Side-chain replacements in a minibinder against a DUF3263 domain-containing protein

The surface this 89-residue minibinder covers on its target, a DUF3263 domain-containing protein, is made of helices and loops that mix hydrophobic, polar and charged side chains.

Target sequence: MDSLTDQDRAALDLERDWWATQGGKESAIIDRINVSPVRYYQRLNRLVETEAALAYDPVTVNRLRRLRTKGRADG

Starting binder: PTLAERFLEILKSDTKEAEDIVLWGLAEATEKYENSSGEKQERLVKAYAGVIKAARESGSPSAKHVLESMIRSLSDSELGQKAAEALAQ

Modelled complex:
């Protein structure tokens, strides 16, 4: 398994725990990851395609892959 | 259907899941903008601006949350900045 950065793990953990997270998702992204929402989703989009992310949290990654396919601009 | 039409349909459910789906799609559009040039960039500016306008006019709670997120992100992407400029005039 290739290593994930601390920021990668924090993003996956946020997605795992989002439904239980207090406050708005944008505030949590800024506070925990320190990036704008646009950059967070760009990073997440690339991260969920990696084998390292899948190995780290397969339930979350598979859920995120399904969510992303519904929102793709190209269809 | 246009990007705005697809996103508005998704946002009708007024769920956190719908908000995530749309925000991911906008981030993908930003990535495509950054990896393209010319006419494709112009089309993406128009599409993104269309989503902002549609969200402002929708009145749904999920559209308002997506709009707030887009506004917060405008200074962080050229696509968002150009879309906001297009809507201003």

All structures and outcomes here are computed, and none has been confirmed by experiment. Each trial modifies the best design so far, the incumbent, and is compared with it.

1. What comes of L to A at position 23, where the binder's second helix rests against target Y41? Predicted binding is about the same, so the incumbent stays. Alanine still reaches the tyrosine, suggesting that leucine's extra carbons add little.

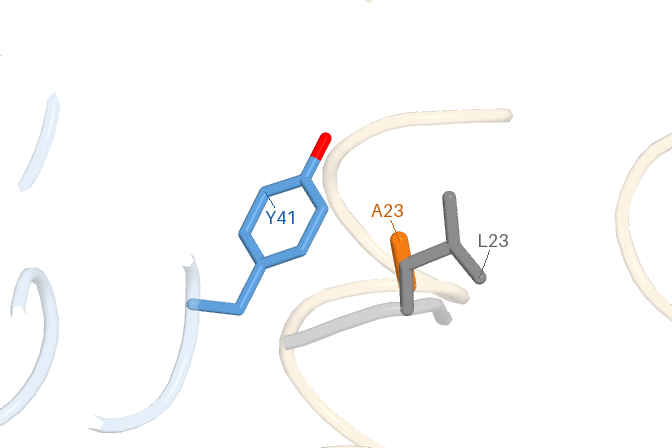
L to A at position 23 beside target Y41, with the old side chain gray, the new one orange and target residues blue. In every panel, a dashed line is a polar contact in that particular model; a bond that most other predictions lack is treated as absent in the text.

2. How does the binder fare with D to R at position 20 and D to N at position 76? D20 forms a salt bridge with target K25 and a hydrogen bond with Y41, close to the acidic E15, while D76, in a loop, engages target S36 and R39. The pair is predicted to weaken binding and is dropped. The variant cannot be placed reliably on the target, so its contacts are unknown, though removing acids that face basic residues is a plausible cost.

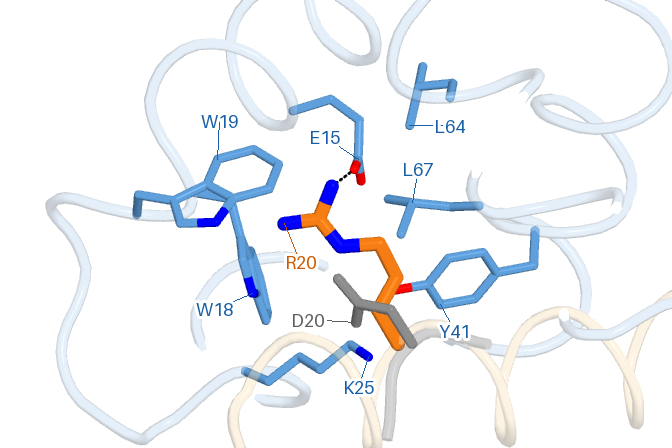
D to R at position 20, with target residues including E15, K25 and Y41.

3. Does F to W at position 7 matter, in the first helix where phenylalanine grazes target G71? Modelled binding hardly moves, and the replacement is not kept. The larger ring also just skims that glycine.

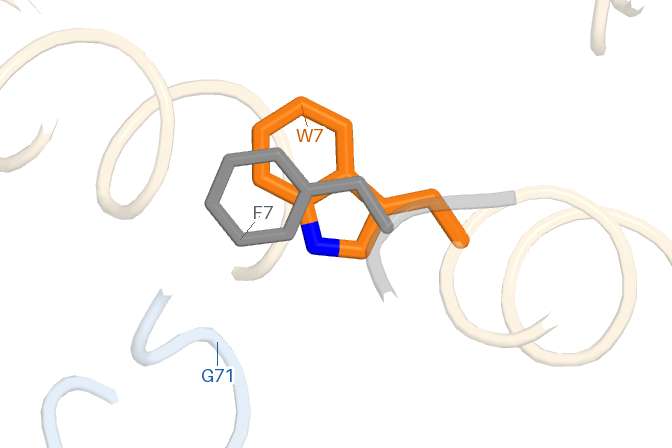
F to W at position 7, near target G71.

4. What about L to M at position 23 with S to L at position 73? L23 touches target Y41, and S73, in the fourth helix, lies against target V38 and hydrogen-bonds to its backbone. Binding is predicted to stay level, and neither is retained. M23 keeps the tyrosine contact, L73 meets target E26 and P37, and binder D20 gains a salt bridge to target R63. Gains may offset the lost hydrogen bond.

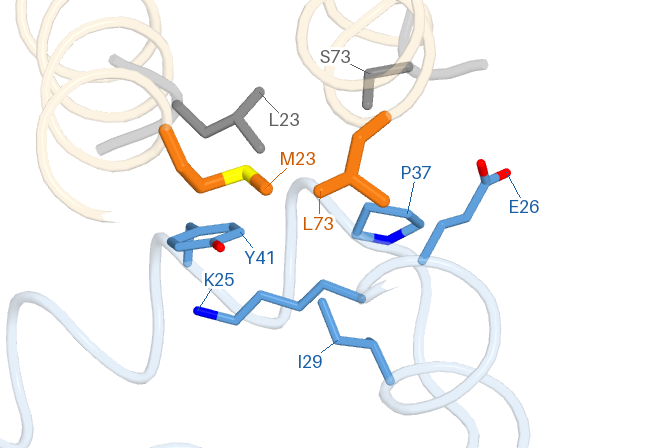
S to L at position 73 and L to M at position 23, with the old binder overlaid on the new pose near target E26, P37 and Y41.

5. And S to F at position 73 alone, replacing that same partner of target V38? The computed binding is again essentially unchanged, so serine stays. The ring lies across target P37 and V38, apparently an even trade of a hydrogen bond for hydrophobic contact.

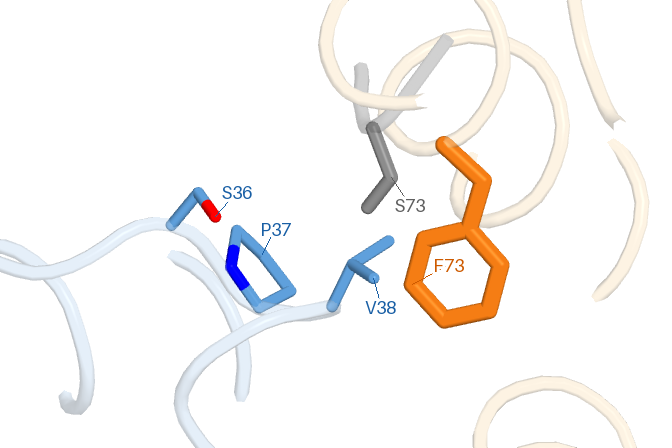
S to F at position 73, with target S36, P37 and V38.

6. What follows from A to G at position 27, where a second-helix methyl group touches target Y41? The replacement is predicted to strengthen binding, making this the incumbent. Glycine only brushes target V38, Y41, Q42 and N45, while binder R72 picks up target I30. Glycine usually costs a helix stability, but here the lack of a side chain may let the surfaces fit together better.

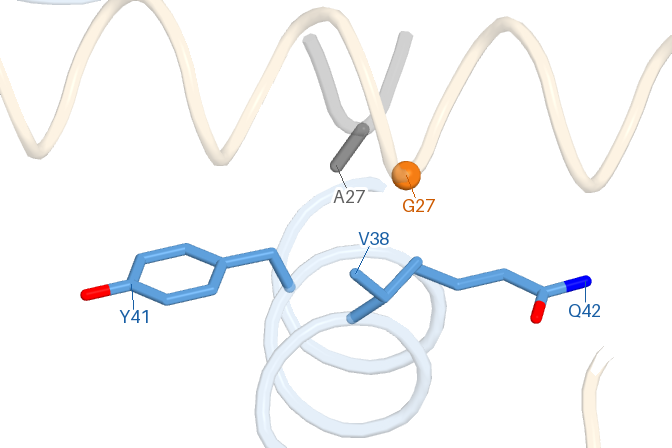
A to G at position 27, facing target V38, Y41 and Q42.

7. What if G to A at position 27 is combined with D to N at position 76? The glycine sits lightly against the target around Y41, and the aspartate hydrogen-bonds to target S36 and, through its own backbone, R39. Predicted binding weakens, and the incumbent stands. A27 contacts target V38 and Y41, but N76 finds no lasting partner. Undoing the previous gain could account for this, so the effect of the loop replacement is unresolved.

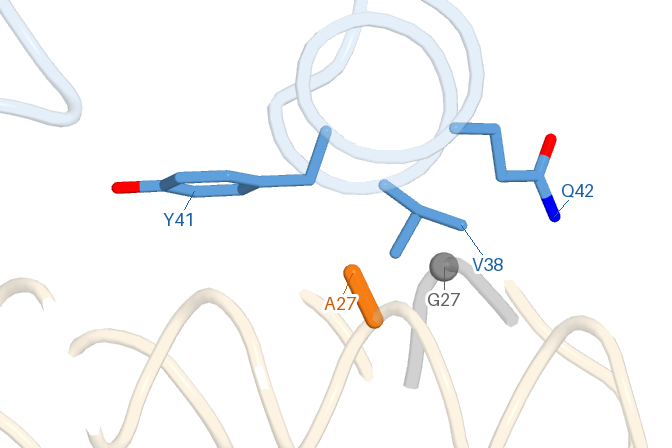
G to A at position 27, with target V38, Y41 and Q42.

8. How does E to Y at position 31 play out, given glutamate's hydrogen bond to target Q42 and salt bridge to R46? No real change in binding is predicted, and glutamate remains. Tyrosine leans on the same two residues, so ring contact seems to compensate for the polar bonds.

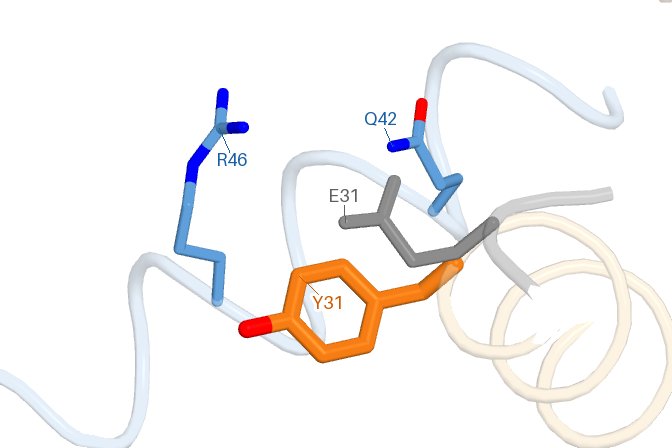
E to Y at position 31, beside target Q42 and R46.

9. What does E to W at position 28 do, where glutamate lies against target R72? It strengthens binding in the prediction and is carried forward. Tryptophan keeps that arginine and adds target N45, while binder L23 reaches target Q22. A broad ring may cover this patch more fully.

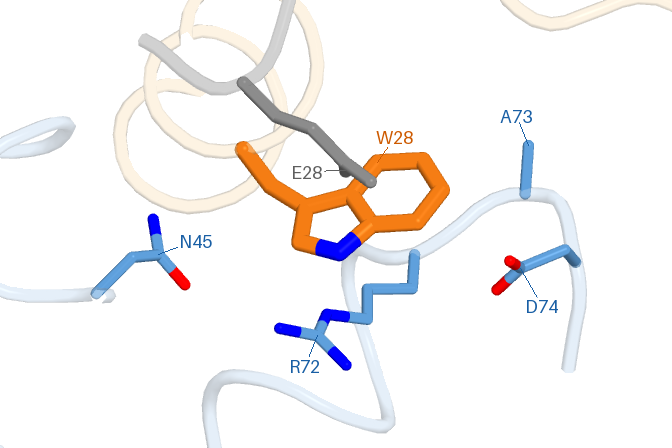
E to W at position 28, with target N45, R72, A73 and D74.

10. Is there any effect from T to S at position 30, which touches target Q42? Binding is expected to strengthen, and serine joins the incumbent. It keeps the contact and adds a hydrogen bond to the glutamine, while binder D76 engages target S36 and R39 more fully. Losing the methyl group may free the hydroxyl to point at its partner.

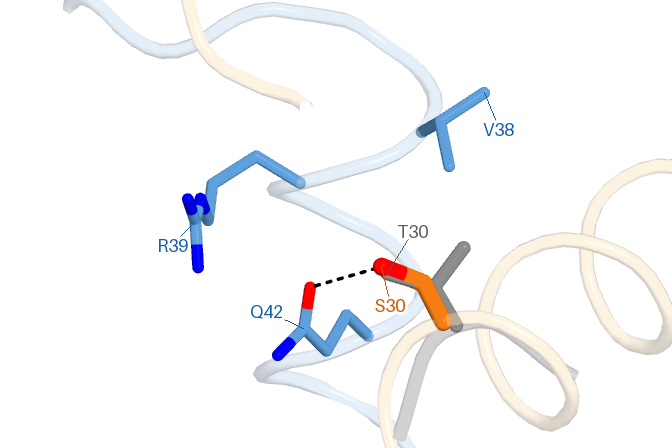
T to S at position 30, with target V38, R39 and Q42.

11. What happens with S to W at position 69, a fourth-helix residue that hydrogen-bonds to target E26 and touches P37? This is predicted to weaken binding greatly and is discarded. Tryptophan spreads over target E26, P37, V38 and Y41, but the hydrogen bond disappears and binder K16 changes partners. Despite its extra contacts, the ring probably pushes the binder out of its earlier fit.

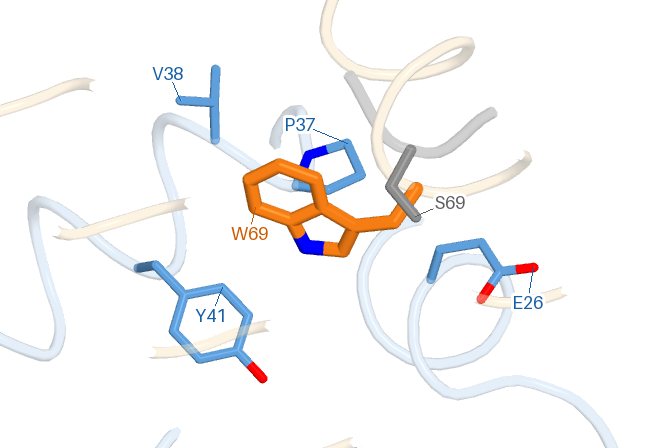
S to W at position 69, among target E26, P37, V38 and Y41.

12. Where do W to Q at position 28 and E to Q at position 34 lead? W28 covers target N45 and R72, while E34 has a salt bridge to target R39 and a hydrogen bond to Q42. Together they sharply weaken predicted binding, so both are left behind. Q28 meets target N45, R68 and the backbone of A73, and Q34 keeps the hydrogen bond without the salt bridge. The lost ring, the lost charge or both could be responsible.

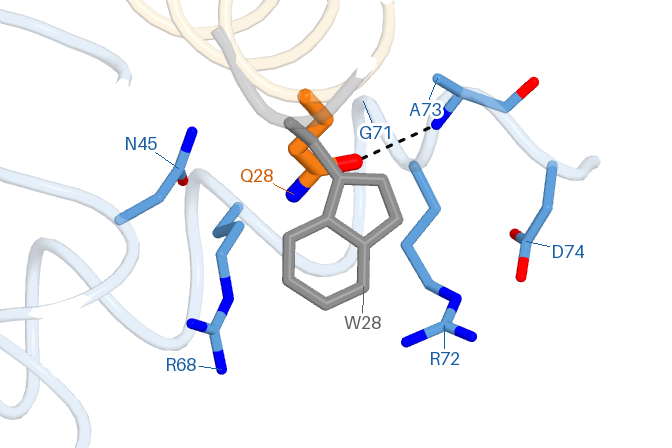
W to Q at position 28, with target residues including N45, R68, R72 and A73.

13. How about I to Y at position 21, where isoleucine nestles against target L67 and K70? Modelled binding weakens by a wide margin, and isoleucine stays. Tyrosine leaves those partners to hydrogen-bond with target D74 and the backbone of G71, and binder W24 also loses target L67. Polar bonds near the target's chain end seem a poor exchange for compact hydrophobic contact.

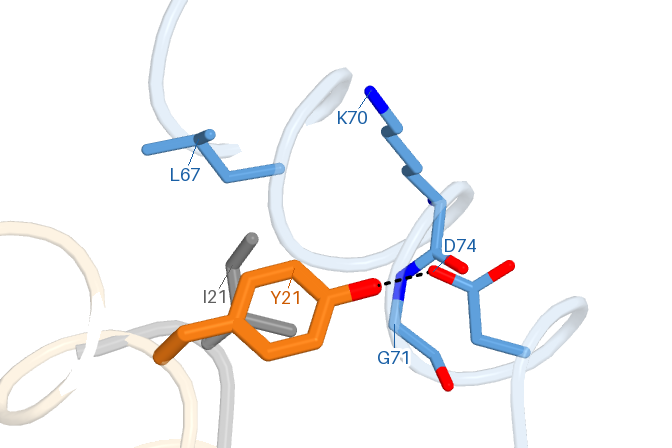
I to Y at position 21, with target L67, K70, G71 and D74.

14. What results from W to M at position 24 with W to E at position 28? W24 sits among target Y41, L44, N45, V48, L64, L67 and R68, and W28 against target N45 and R72. The combination is predicted to strengthen binding and becomes the incumbent. M24 retains target Y41, L64, L67 and R68, along with its backbone hydrogen bond to N45, while E28 bonds to the backbone of target A73. Flexible methionine may fit more easily, especially as tryptophan earlier outdid glutamate at position 28, but no trial tests it alone.

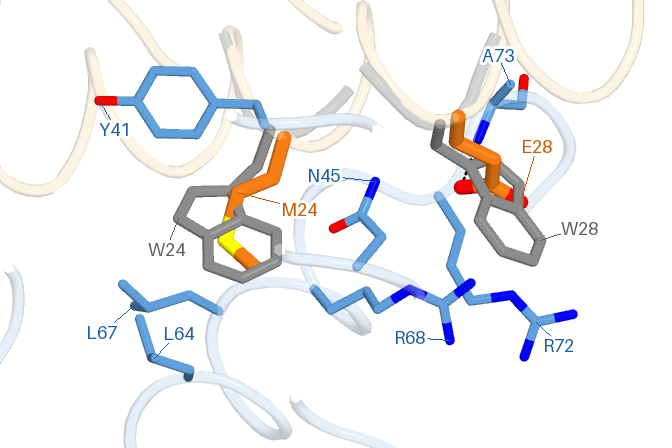
W to M at position 24 and W to E at position 28, with target residues including Y41, N45, L64, L67 and A73.

15. Does A to L at position 55 make a difference, in the third helix where alanine has no stable target contact? Predicted binding holds steady, and the replacement is not adopted. Leucine likewise stays clear of the target, which probably explains the result.

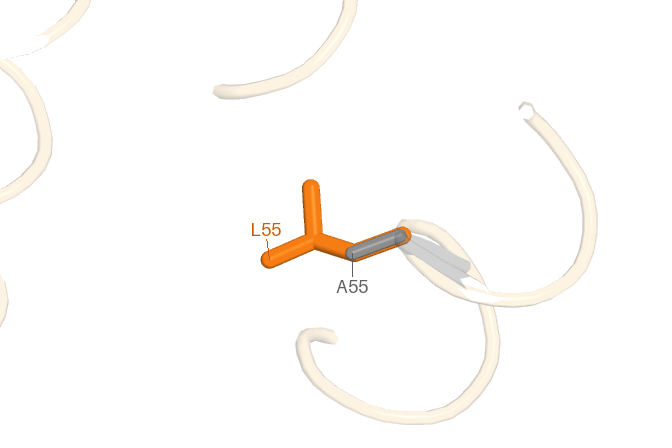
A to L at position 55, with no target residue near enough to draw.

16. What is the effect of G to E at position 27, where glycine lightly meets target V38, Y41, Q42 and N45? It is predicted to weaken binding severely, and glycine is kept. No dependable arrangement of the complex emerges, so there are no new contacts to read. A lack of room would fit both this result and glycine's advantage over alanine.

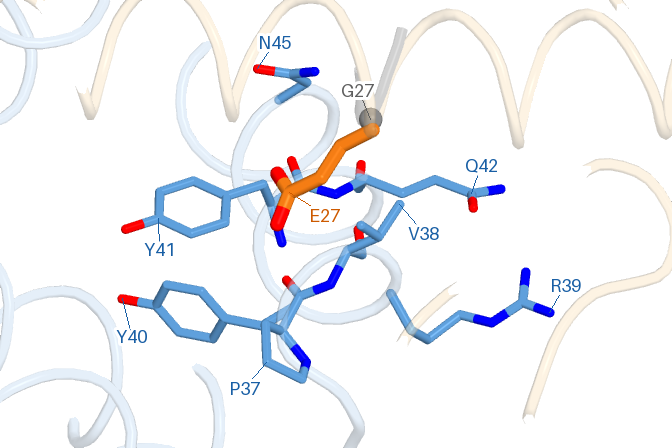
G to E at position 27, with the variant overlaid on the earlier design's pose near target V38, Y41, Q42 and N45.

The best design is the one from trial 14, predicted to bind far more strongly than the start. It carries W to M at position 24, A to G at position 27 and T to S at position 30, with position 28 back at glutamate.

Final binder: PTLAERFLEILKSDTKEAEDIVLMGLGEASEKYENSSGEKQERLVKAYAGVIKAARESGSPSAKHVLESMIRSLSDSELGQKAAEALAQ

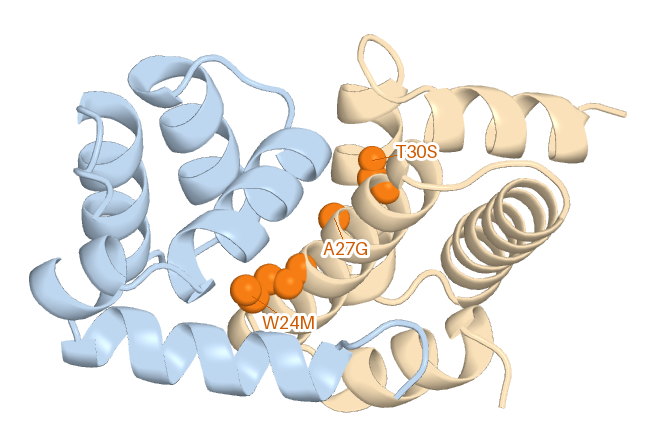
The whole final complex, with the target pale blue, the binder pale orange and side chains that differ from the start as orange spheres.

What does this target want from a binder? The predictions favor an interface carried by the second helix, with moderately sized hydrophobic residues, I21 and M24, against the patch around target L67. Further along they favor small residues: glycine at position 27 opposite target Y41, and serine at position 30 bonding to target Q42. Position 28 does well as tryptophan alongside binder W24, and as glutamate alongside M24. Binder D20, E34 and D76 face target K25 and R39 and look worth keeping, although each is replaced only as part of a pair.

Binder positions 7, 23, 31, 55 and 73 tolerate the replacements tried. The predictions argue against a long, charged side chain at position 27 and against bulky aromatics in place of I21 or S69, and they show that a residue touching more of this surface does not necessarily suit it better.